The target was a gp6-like head-tail connector protein from a phage of Bacillota. Its site was a largely helical surface, with a hydrophobic middle and charged edges.

The target sequence: MSSADVLVECKRGMDIPDDNTEFDGVLSQKIMIVKAFARGAGVSDAMLADDLGIGMIVLGVSDLWNQESGEVKFSSAFQLFLNQLAIRSRG

The starting binder, a nanobody: QVQLVESGGGLVQAGGSLRLSCAASGRISFGYSMAWFRQAPGKEREFVAAVYHDILTSYADSVKGRFTISRDNAKNTVFLQMNSLKPEDTAVYYCAAARVRYLGPPPENVDYWGQGTQVTVSS

Folding the sequences together gives this model.
Amino acid sequence: MSSADVLVECKRGMDIPDDNTEFDGVLSQKIMIVKAFARGAGVSDAMLADDLGIGMIVLGVSDLWNQESGEVKFSSAFQLFLNQLAIRSRG
Amino acid sequence: QVQLVESGGGLVQAGGSLRLSCAASGRISFGYSMAWFRQAPGKEREFVAAVYHDILTSYADSVKGRFTISRDNAKNTVFLQMNSLKPEDTAVYYCAAARVRYLGPPPENVDYWGQGTQVTVSS
Repeated sequence: MSSADVLVECKRGMDIPDDNTEFDGVLSQKIMIVKAFARGAGVSDAMLADDLGIGMIVLGVSDLWNQESGEVKFSSAFQLFLNQLAIRSRG
Repeated sequence: QVQLVESGGGLVQAGGSLRLSCAASGRISFGYSMAWFRQAPGKEREFVAAVYHDILTSYADSVKGRFTISRDNAKNTVFLQMNSLKPEDTAVYYCAAARVRYLGPPPENVDYWGQGTQVTVSS
């Protein structure tokens, strides 16, 4: 289980200062979307809490962050990462 | 702040192998990829390989099949295994860190650079 804060890591990945809370609500919503998508693809809760799971979430949030409002389209890089963690979740 | 320190460079004969290491001193965000660049005398710095955690990799065409990038996430250490080395691989090799949206980044999008390590491949 990772000790990292996924919201903090998402902010750092989006070049948002740790003390700037303006986007915390929007980022938290995007985190929920990525987690829901990952669970639907077979990623376990244990894996989502792992360091790799947090890395996948940051990548997925980055994909959503760079899109027009309302779109949920993930990059091929995210889908590769997701597939690897889903495989590991079945073991 | 983050400091990147390369090691493992040296002189090797063509066809030989070297393994470069890059150690980070300080915390690198989970949203950062790590990369290797190289610069030969009189040339611009060019991308070699990148890795995001230990899952995603990207390589320049000139090194595919010969070089392997890997990352020890627990230690924030990145490795570049260089096999089948050629004289044209001679360069200073730089460790770099950039946000993941720049996997395989151009040099201007790199946030942190190491000081470099010399690799010389003799014919």

Every structure here was modeled, so each effect on binding is a prediction rather than a measurement. Residues are numbered sequentially along each chain, without an antibody scheme.

At the outset, the binder's CDR1 lay by the target's Glu9 and Arg12, CDR2 covered its Leu52, Gly55 and Phe81, and CDR3 reached its Asp15 and Leu59. This design was the first baseline, the best so far against which a variant was judged.

We began with Ile55 to Val and Tyr102 to Gly, and estimated affinity was far below the baseline's. In CDR2, Ile55 had rested against the target's Leu52, Phe81 and Gln84, while Tyr102 in CDR3 had no lasting contact. The variant could not be placed reliably, leaving no new contacts to read.

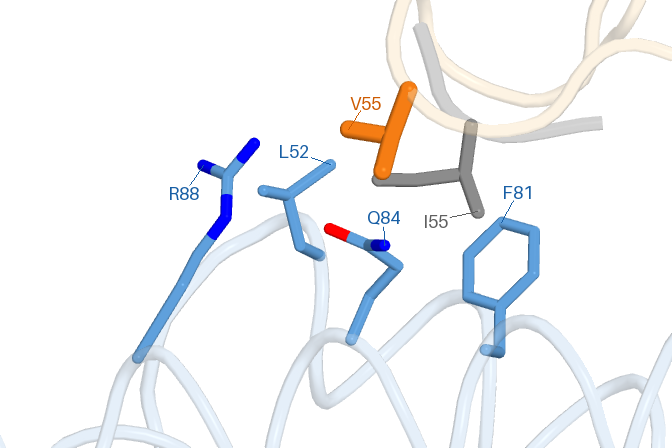
Ile55 to Val near target Leu52, Phe81 and Gln84, with the old side chain gray, the new one orange and target residues blue. Each close-up shows one of several predicted models, with close polar atoms joined by dashes; the text follows the consensus of the predictions, so the two can differ.

When Tyr52 to Phe, Ile55 to Val and Asp111 to Thr were introduced, predicted binding weakened greatly. Tyr52 in CDR2 had hydrogen-bonded to the backbone of target Gly55, which phenylalanine's side chain cannot do, and Asp111 in CDR3 had no steady partner. With the pose uncertain, no single change could be blamed.

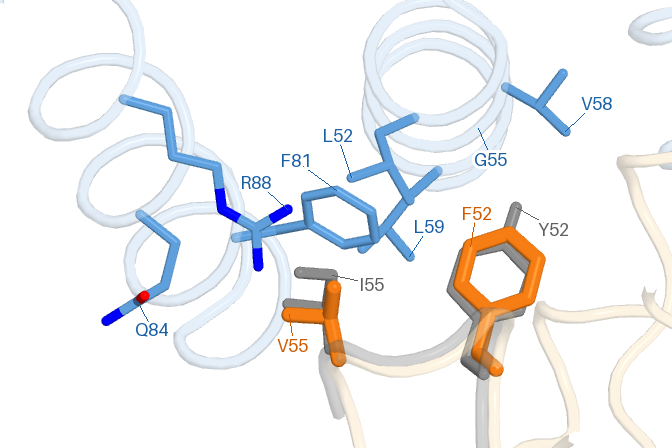
Tyr52 to Phe and Ile55 to Val near target Gly55, Leu59 and Phe81.

The binder bearing Ser33 to Tyr, Ile55 to Val and Tyr102 to Gly was modeled to engage far less tightly. Ser33 in CDR1 had made no consistent contact, and a ring there did not rescue the other two changes.

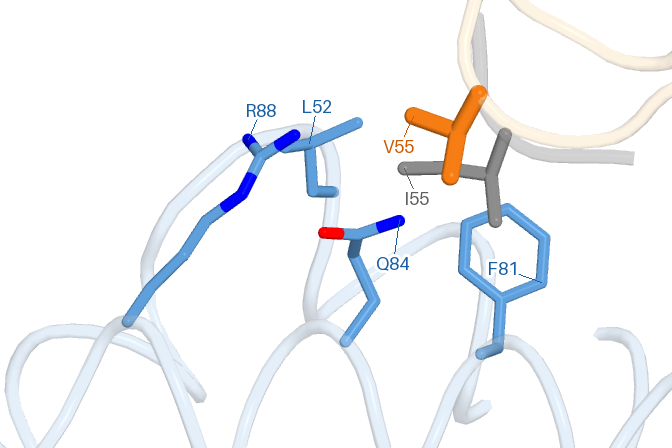
Ile55 to Val beside target Leu52, Phe81 and Gln84.

Ser29 to Gly, Gly31 to Leu and Ile55 to Tyr sharply reduced predicted affinity. In CDR1, glycine removed the hydroxyl of a serine that had hydrogen-bonded to target Glu9. The other changes added bulk near target Val58 and Phe81, perhaps too much, though no dependable pose emerged.

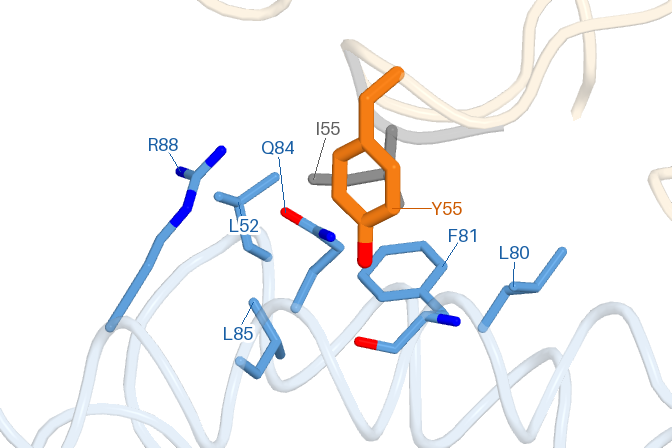
Ile55 to Tyr, laid onto the earlier pose, near target Leu52, Phe81 and Gln84.

With His53 to Asn, Ile55 to Met and Val100 to Ile, the binder was expected to associate far less readily. His53 in CDR2 had nestled against target Leu52, Gly55 and Phe81, and Val100 in CDR3 against Leu59. Asparagine may have covered that nonpolar surface poorly, but the complex was too uncertain to tell.

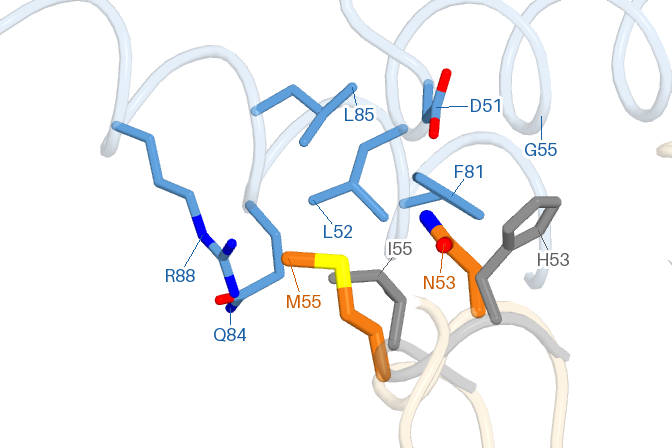
Ile55 to Met and His53 to Asn, laid onto the earlier pose, near target Leu52 and Phe81.

For Asp54 to Met with Val100 to Phe, computed affinity was greatly diminished, and the placement was unclear. Asp54 in CDR2 had only grazed target Leu52. Both changes added hydrophobic bulk, which apparently was not enough to suit this surface.

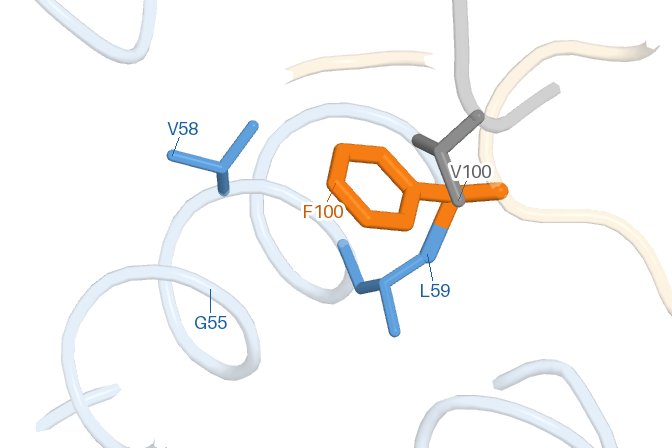
Val100 to Phe near target Gly55, Val58 and Leu59.

The variant with Arg99 to Tyr and Arg101 to Tyr had a far lower estimated affinity and no settled pose. In CDR3, Arg99 had formed a salt bridge with target Asp15, while Arg101 brushed Gly13 and Met14. Losing two positive charges near that acidic residue plausibly hurt.

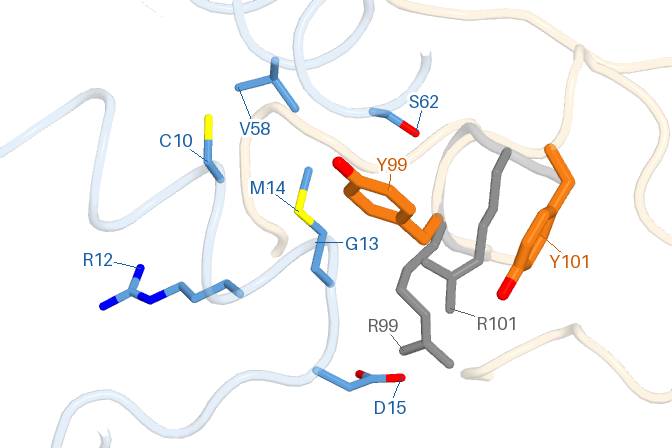
Arg99 to Tyr and Arg101 to Tyr near target Gly13, Met14 and Asp15.

Introducing Phe30 to His, Tyr52 to Val and Ile55 to Phe severely weakened predicted binding. Phe30 in CDR1 had lain against target Glu9, Asp51 and Ile54, and Tyr52 against Gly55, Leu59 and Phe81. A more polar ring and a short valine might have filled those spaces badly, though no reliable pose showed it.

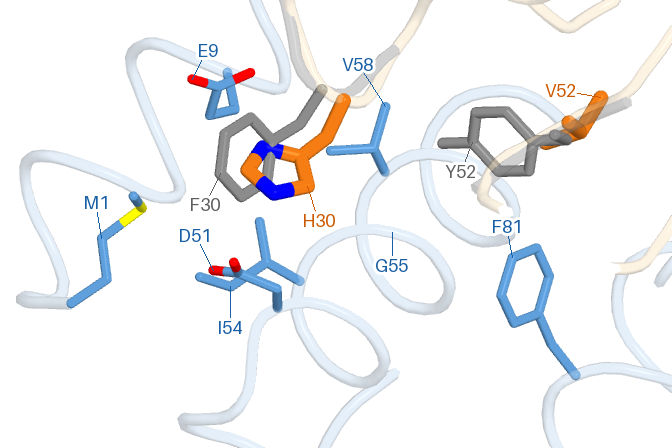
Phe30 to His and Tyr52 to Val near target Glu9, Ile54, Gly55 and Phe81.

Carrying Tyr52 to Gln, Ile55 to Trp and Arg101 to His, the binder was modeled to hold on far less tightly, in no clear orientation. Glutamine could still donate a hydrogen bond, but it lacked the flat ring that had lain over target Gly55.

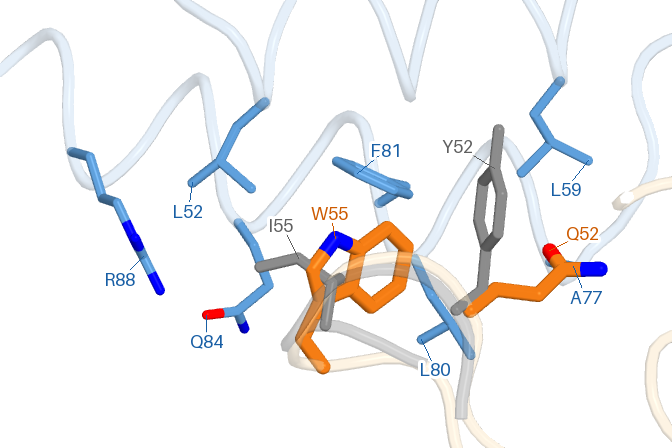
Ile55 to Trp and Tyr52 to Gln, laid onto the earlier pose, near target Leu59 and Phe81.

Arg27 to Asn, Tyr52 to Thr and Val100 to Met cut predicted affinity heavily and left the pose unresolved. Arg27 in CDR1 had paired with target Glu9, despite the like charge of Arg12 nearby. That salt bridge and the ring at binder position 52 went together, so either loss might have mattered.

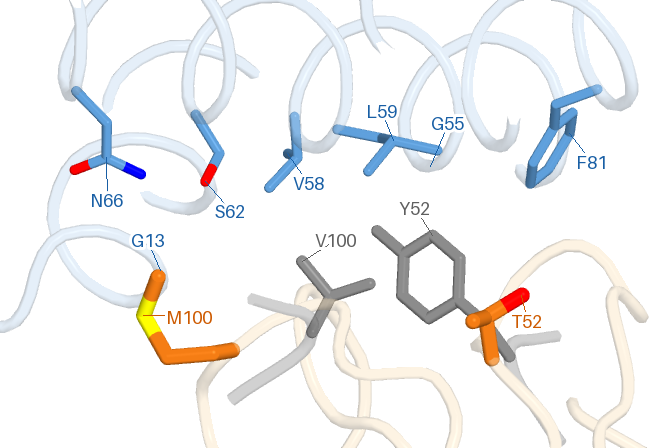
Tyr52 to Thr and Val100 to Met, laid onto the earlier pose, near target Gly55, Leu59 and Phe81.

With Ile55 to Val, Tyr102 to Gly and Gly104 to Asn, the binder was expected to associate more readily, and all three changes entered the baseline. Val55 kept only the contact with target Phe81, and Gly102 skimmed Leu59 and Ala77. The binder's Leu103 now settled on target Ala77, while Val100 traded its packing on Leu59 for a backbone hydrogen bond to Ser62.

Only Asn104 separated this variant from the very first, so it made the difference in that pairing. Yet it had no steady target contact. It may have acted through the shape of CDR3, since asparagine allows less backbone freedom than glycine.

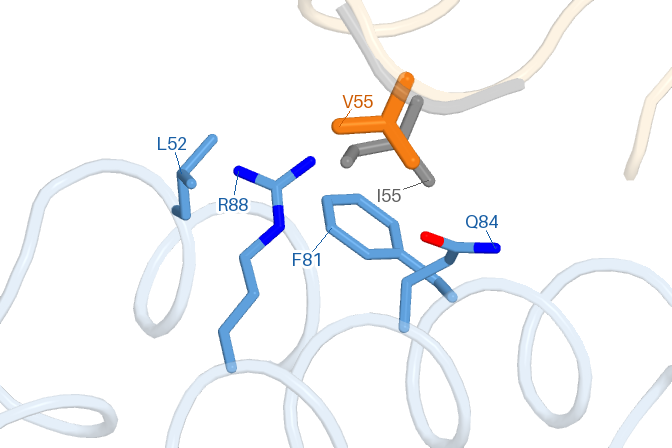
Ile55 to Val alongside target Leu52, Phe81 and Gln84.

For Arg27 to Asn, Gly31 to Arg and Leu103 to Arg, computed affinity fell far below the new baseline, with no trustworthy pose. The salt bridge from Arg27 to target Glu9 was forfeited, and a charge replaced the leucine on target Ala77, probably an awkward match for a methyl group.

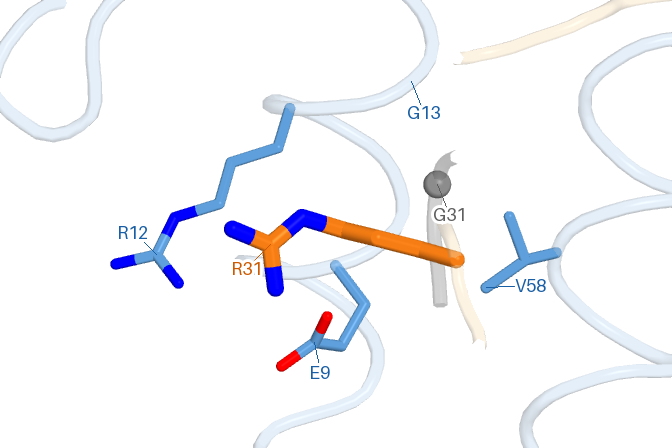
Gly31 to Arg, laid onto the earlier pose, near target Glu9, Arg12 and Val58.

The variant with Ser29 to Trp and Gly102 to Thr had a lower estimated affinity than the baseline. Trp29 still leaned on target Arg12 but lost the hydrogen bond to Glu9, and Thr102 made no lasting contact. Binder Val100 returned from target Ser62 to Leu59, and binder Arg99 gained a salt bridge to Asp15. These mixed exchanges did not single out a cause.

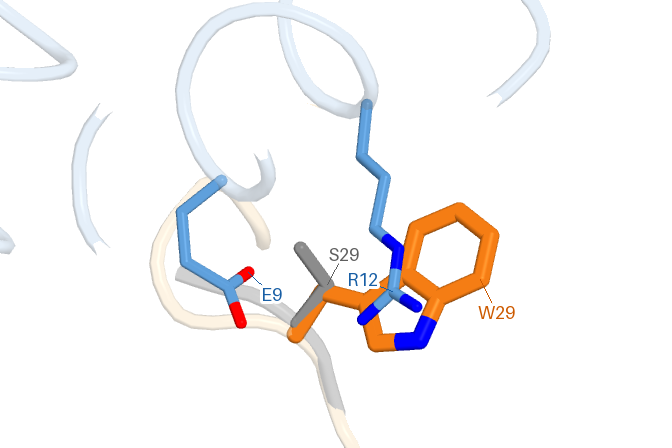
Ser29 to Trp beside target Glu9 and Arg12.

When Gly31 to Asn, His53 to Thr and Arg101 to Tyr went in, predicted binding was much weaker and the placement doubtful. In this baseline, His53 had hydrogen-bonded to the backbone of target Asp51 while touching Leu52 and Phe81. Threonine was perhaps too short to do both.

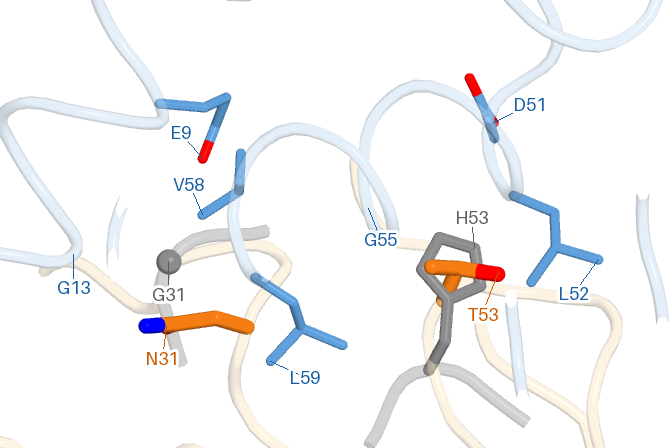
His53 to Thr and Gly31 to Asn near target Glu9, Asp51 and Leu52.

The binder bearing Gly31 to His and Val100 to Thr was modeled to engage far less tightly, without a clear pose. Gly31 had sat at the fringe of target Glu9, Gly13 and Val58, possibly with little room for a side chain. Threonine could in principle have kept Val100's backbone bond to target Ser62, but it added polarity near Leu59.

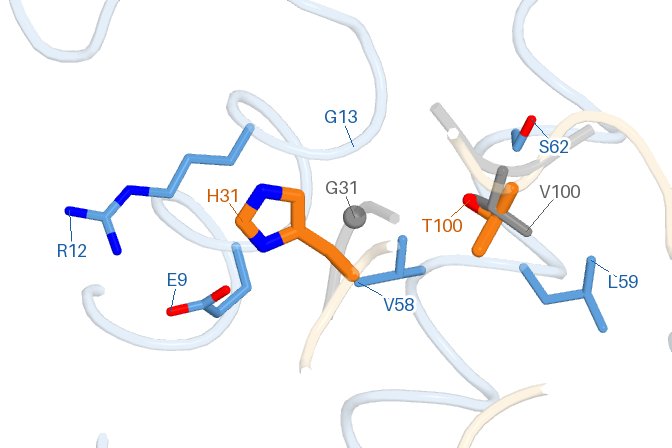
Gly31 to His and Val100 to Thr near target Gly13, Val58, Leu59 and Ser62.

Ser29 to Gly, Tyr52 to Trp and Arg101 to Lys greatly reduced predicted affinity. Tryptophan preserved an aromatic side chain over target Gly55, and lysine preserved a charge, but both altered the shape. No pose was firm enough to separate these effects from the lost serine.

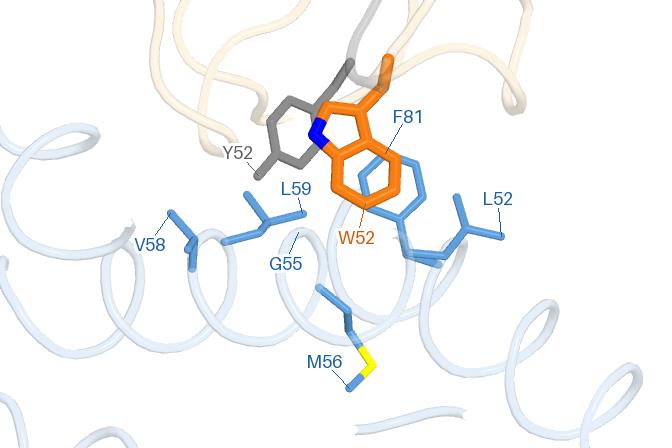
Tyr52 to Trp near target Gly55, Leu59 and Phe81.

With Tyr52 to Phe and Asp111 to Thr, the binder was expected to associate more readily, and this became the baseline. Phe52 gave up the hydrogen bond but still covered target Gly55, Leu59 and Phe81, suggesting that the ring mattered more than the hydroxyl. Thr111 removed a negative charge that now lay near target Asp15, probably easing repulsion.

Elsewhere, binder Asp54 gained a salt bridge to target Arg88, Val100 moved from Ser62 onto Val58 and Leu59, and Ser29 let go of Glu9 and Arg12. The same pair of changes had fared badly alongside Val55 before Gly102 and Asn104 were present, so its benefit appeared to depend on CDR3.

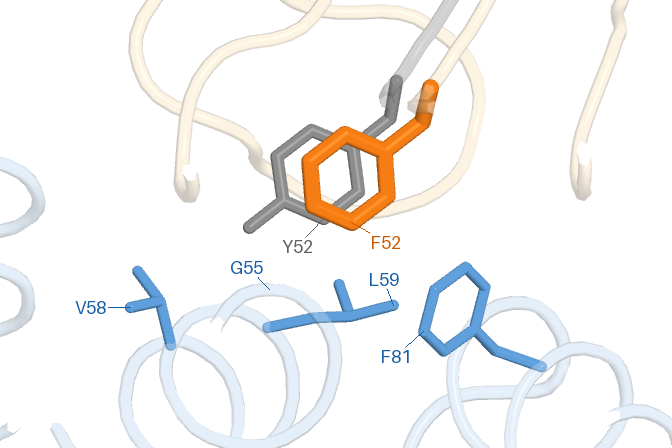
Tyr52 to Phe near target Gly55, Val58, Leu59 and Phe81.

For Arg27 to Thr with Asp54 to Gln, computed affinity dropped steeply and the pose became uncertain. These neutral side chains could not sustain the salt bridges to target Glu9 and Arg88, which had probably steadied two edges of the site.

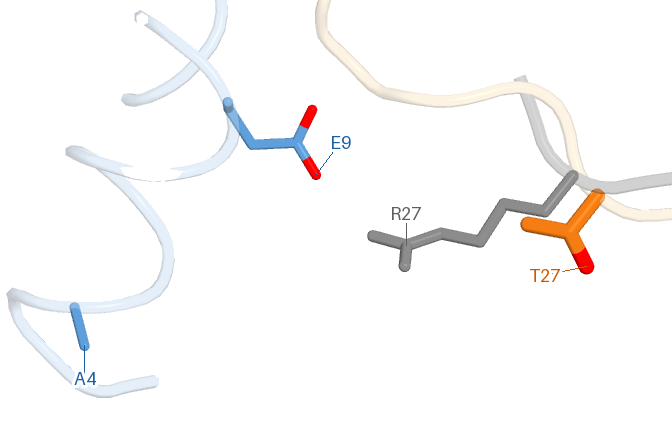
Arg27 to Thr near target Ala4 and Glu9.

The variant with Phe52 to Leu and Gly102 to Tyr had a far lower estimated affinity and no convincing placement. Leucine kept the hydrophobic character but lost the flat face over target Gly55. The restored tyrosine might also have disturbed CDR3 near target Leu59 and Ala77.

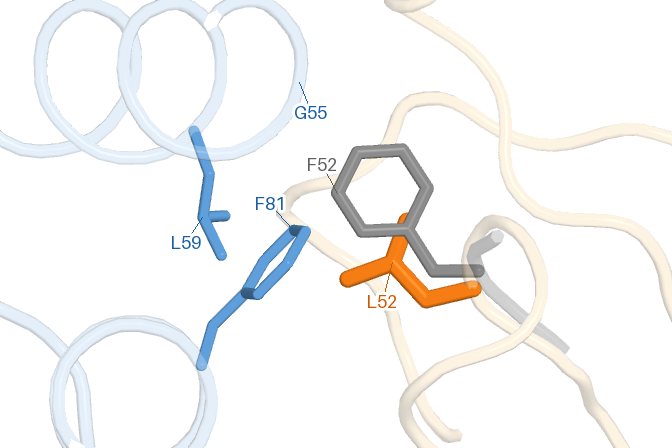
Phe52 to Leu near target Gly55, Leu59 and Phe81.

The best design overall therefore carried Tyr52 to Phe, Ile55 to Val, Tyr102 to Gly, Gly104 to Asn and Asp111 to Thr. Its predicted binding was far better than the starting binder's, although its interface was modeled with only moderate confidence.

Its sequence: QVQLVESGGGLVQAGGSLRLSCAASGRISFGYSMAWFRQAPGKEREFVAAVFHDVLTSYADSVKGRFTISRDNAKNTVFLQMNSLKPEDTAVYYCAAARVRGLNPPPENVTYWGQGTQVTVSS

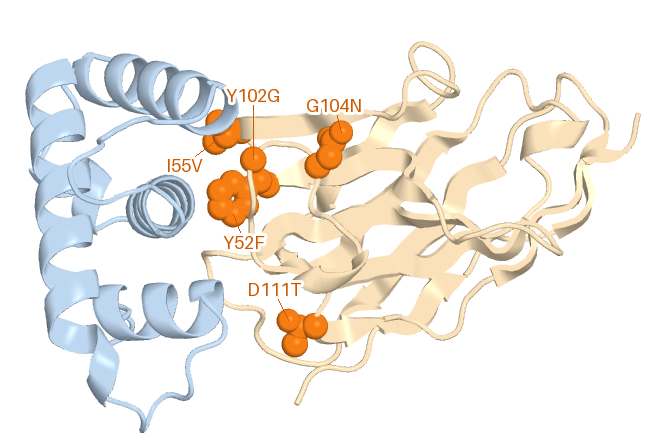
The whole final complex, with the target pale blue, the binder pale orange and the changed side chains as orange spheres.

So what did this target want? The predictions favored a nonpolar center, with the binder's Phe52 over target Gly55, Leu59 and Phe81, and His53, Val55 and Leu56 also gathered around Phe81. They favored binder Phe30 against target Ile54, a compact Val100 on Val58 and Leu59, and Leu103 on Ala77. At the rim they favored complementary charges, with binder Arg27 facing target Glu9, Asp54 facing Arg88, and Arg99 near Asp15, while Arg101 hydrogen-bonded to the backbone of Gly13. They also favored Gly102 with Asn104 in CDR3, and a neutral residue at binder position 111.

They disfavored variants that gave up the ring at binder position 52, enlarged Gly31, put bulkier residues at 55 or 100, or removed the rim's salt bridges. Because those changes always came in combination, each remains a caution rather than a rule.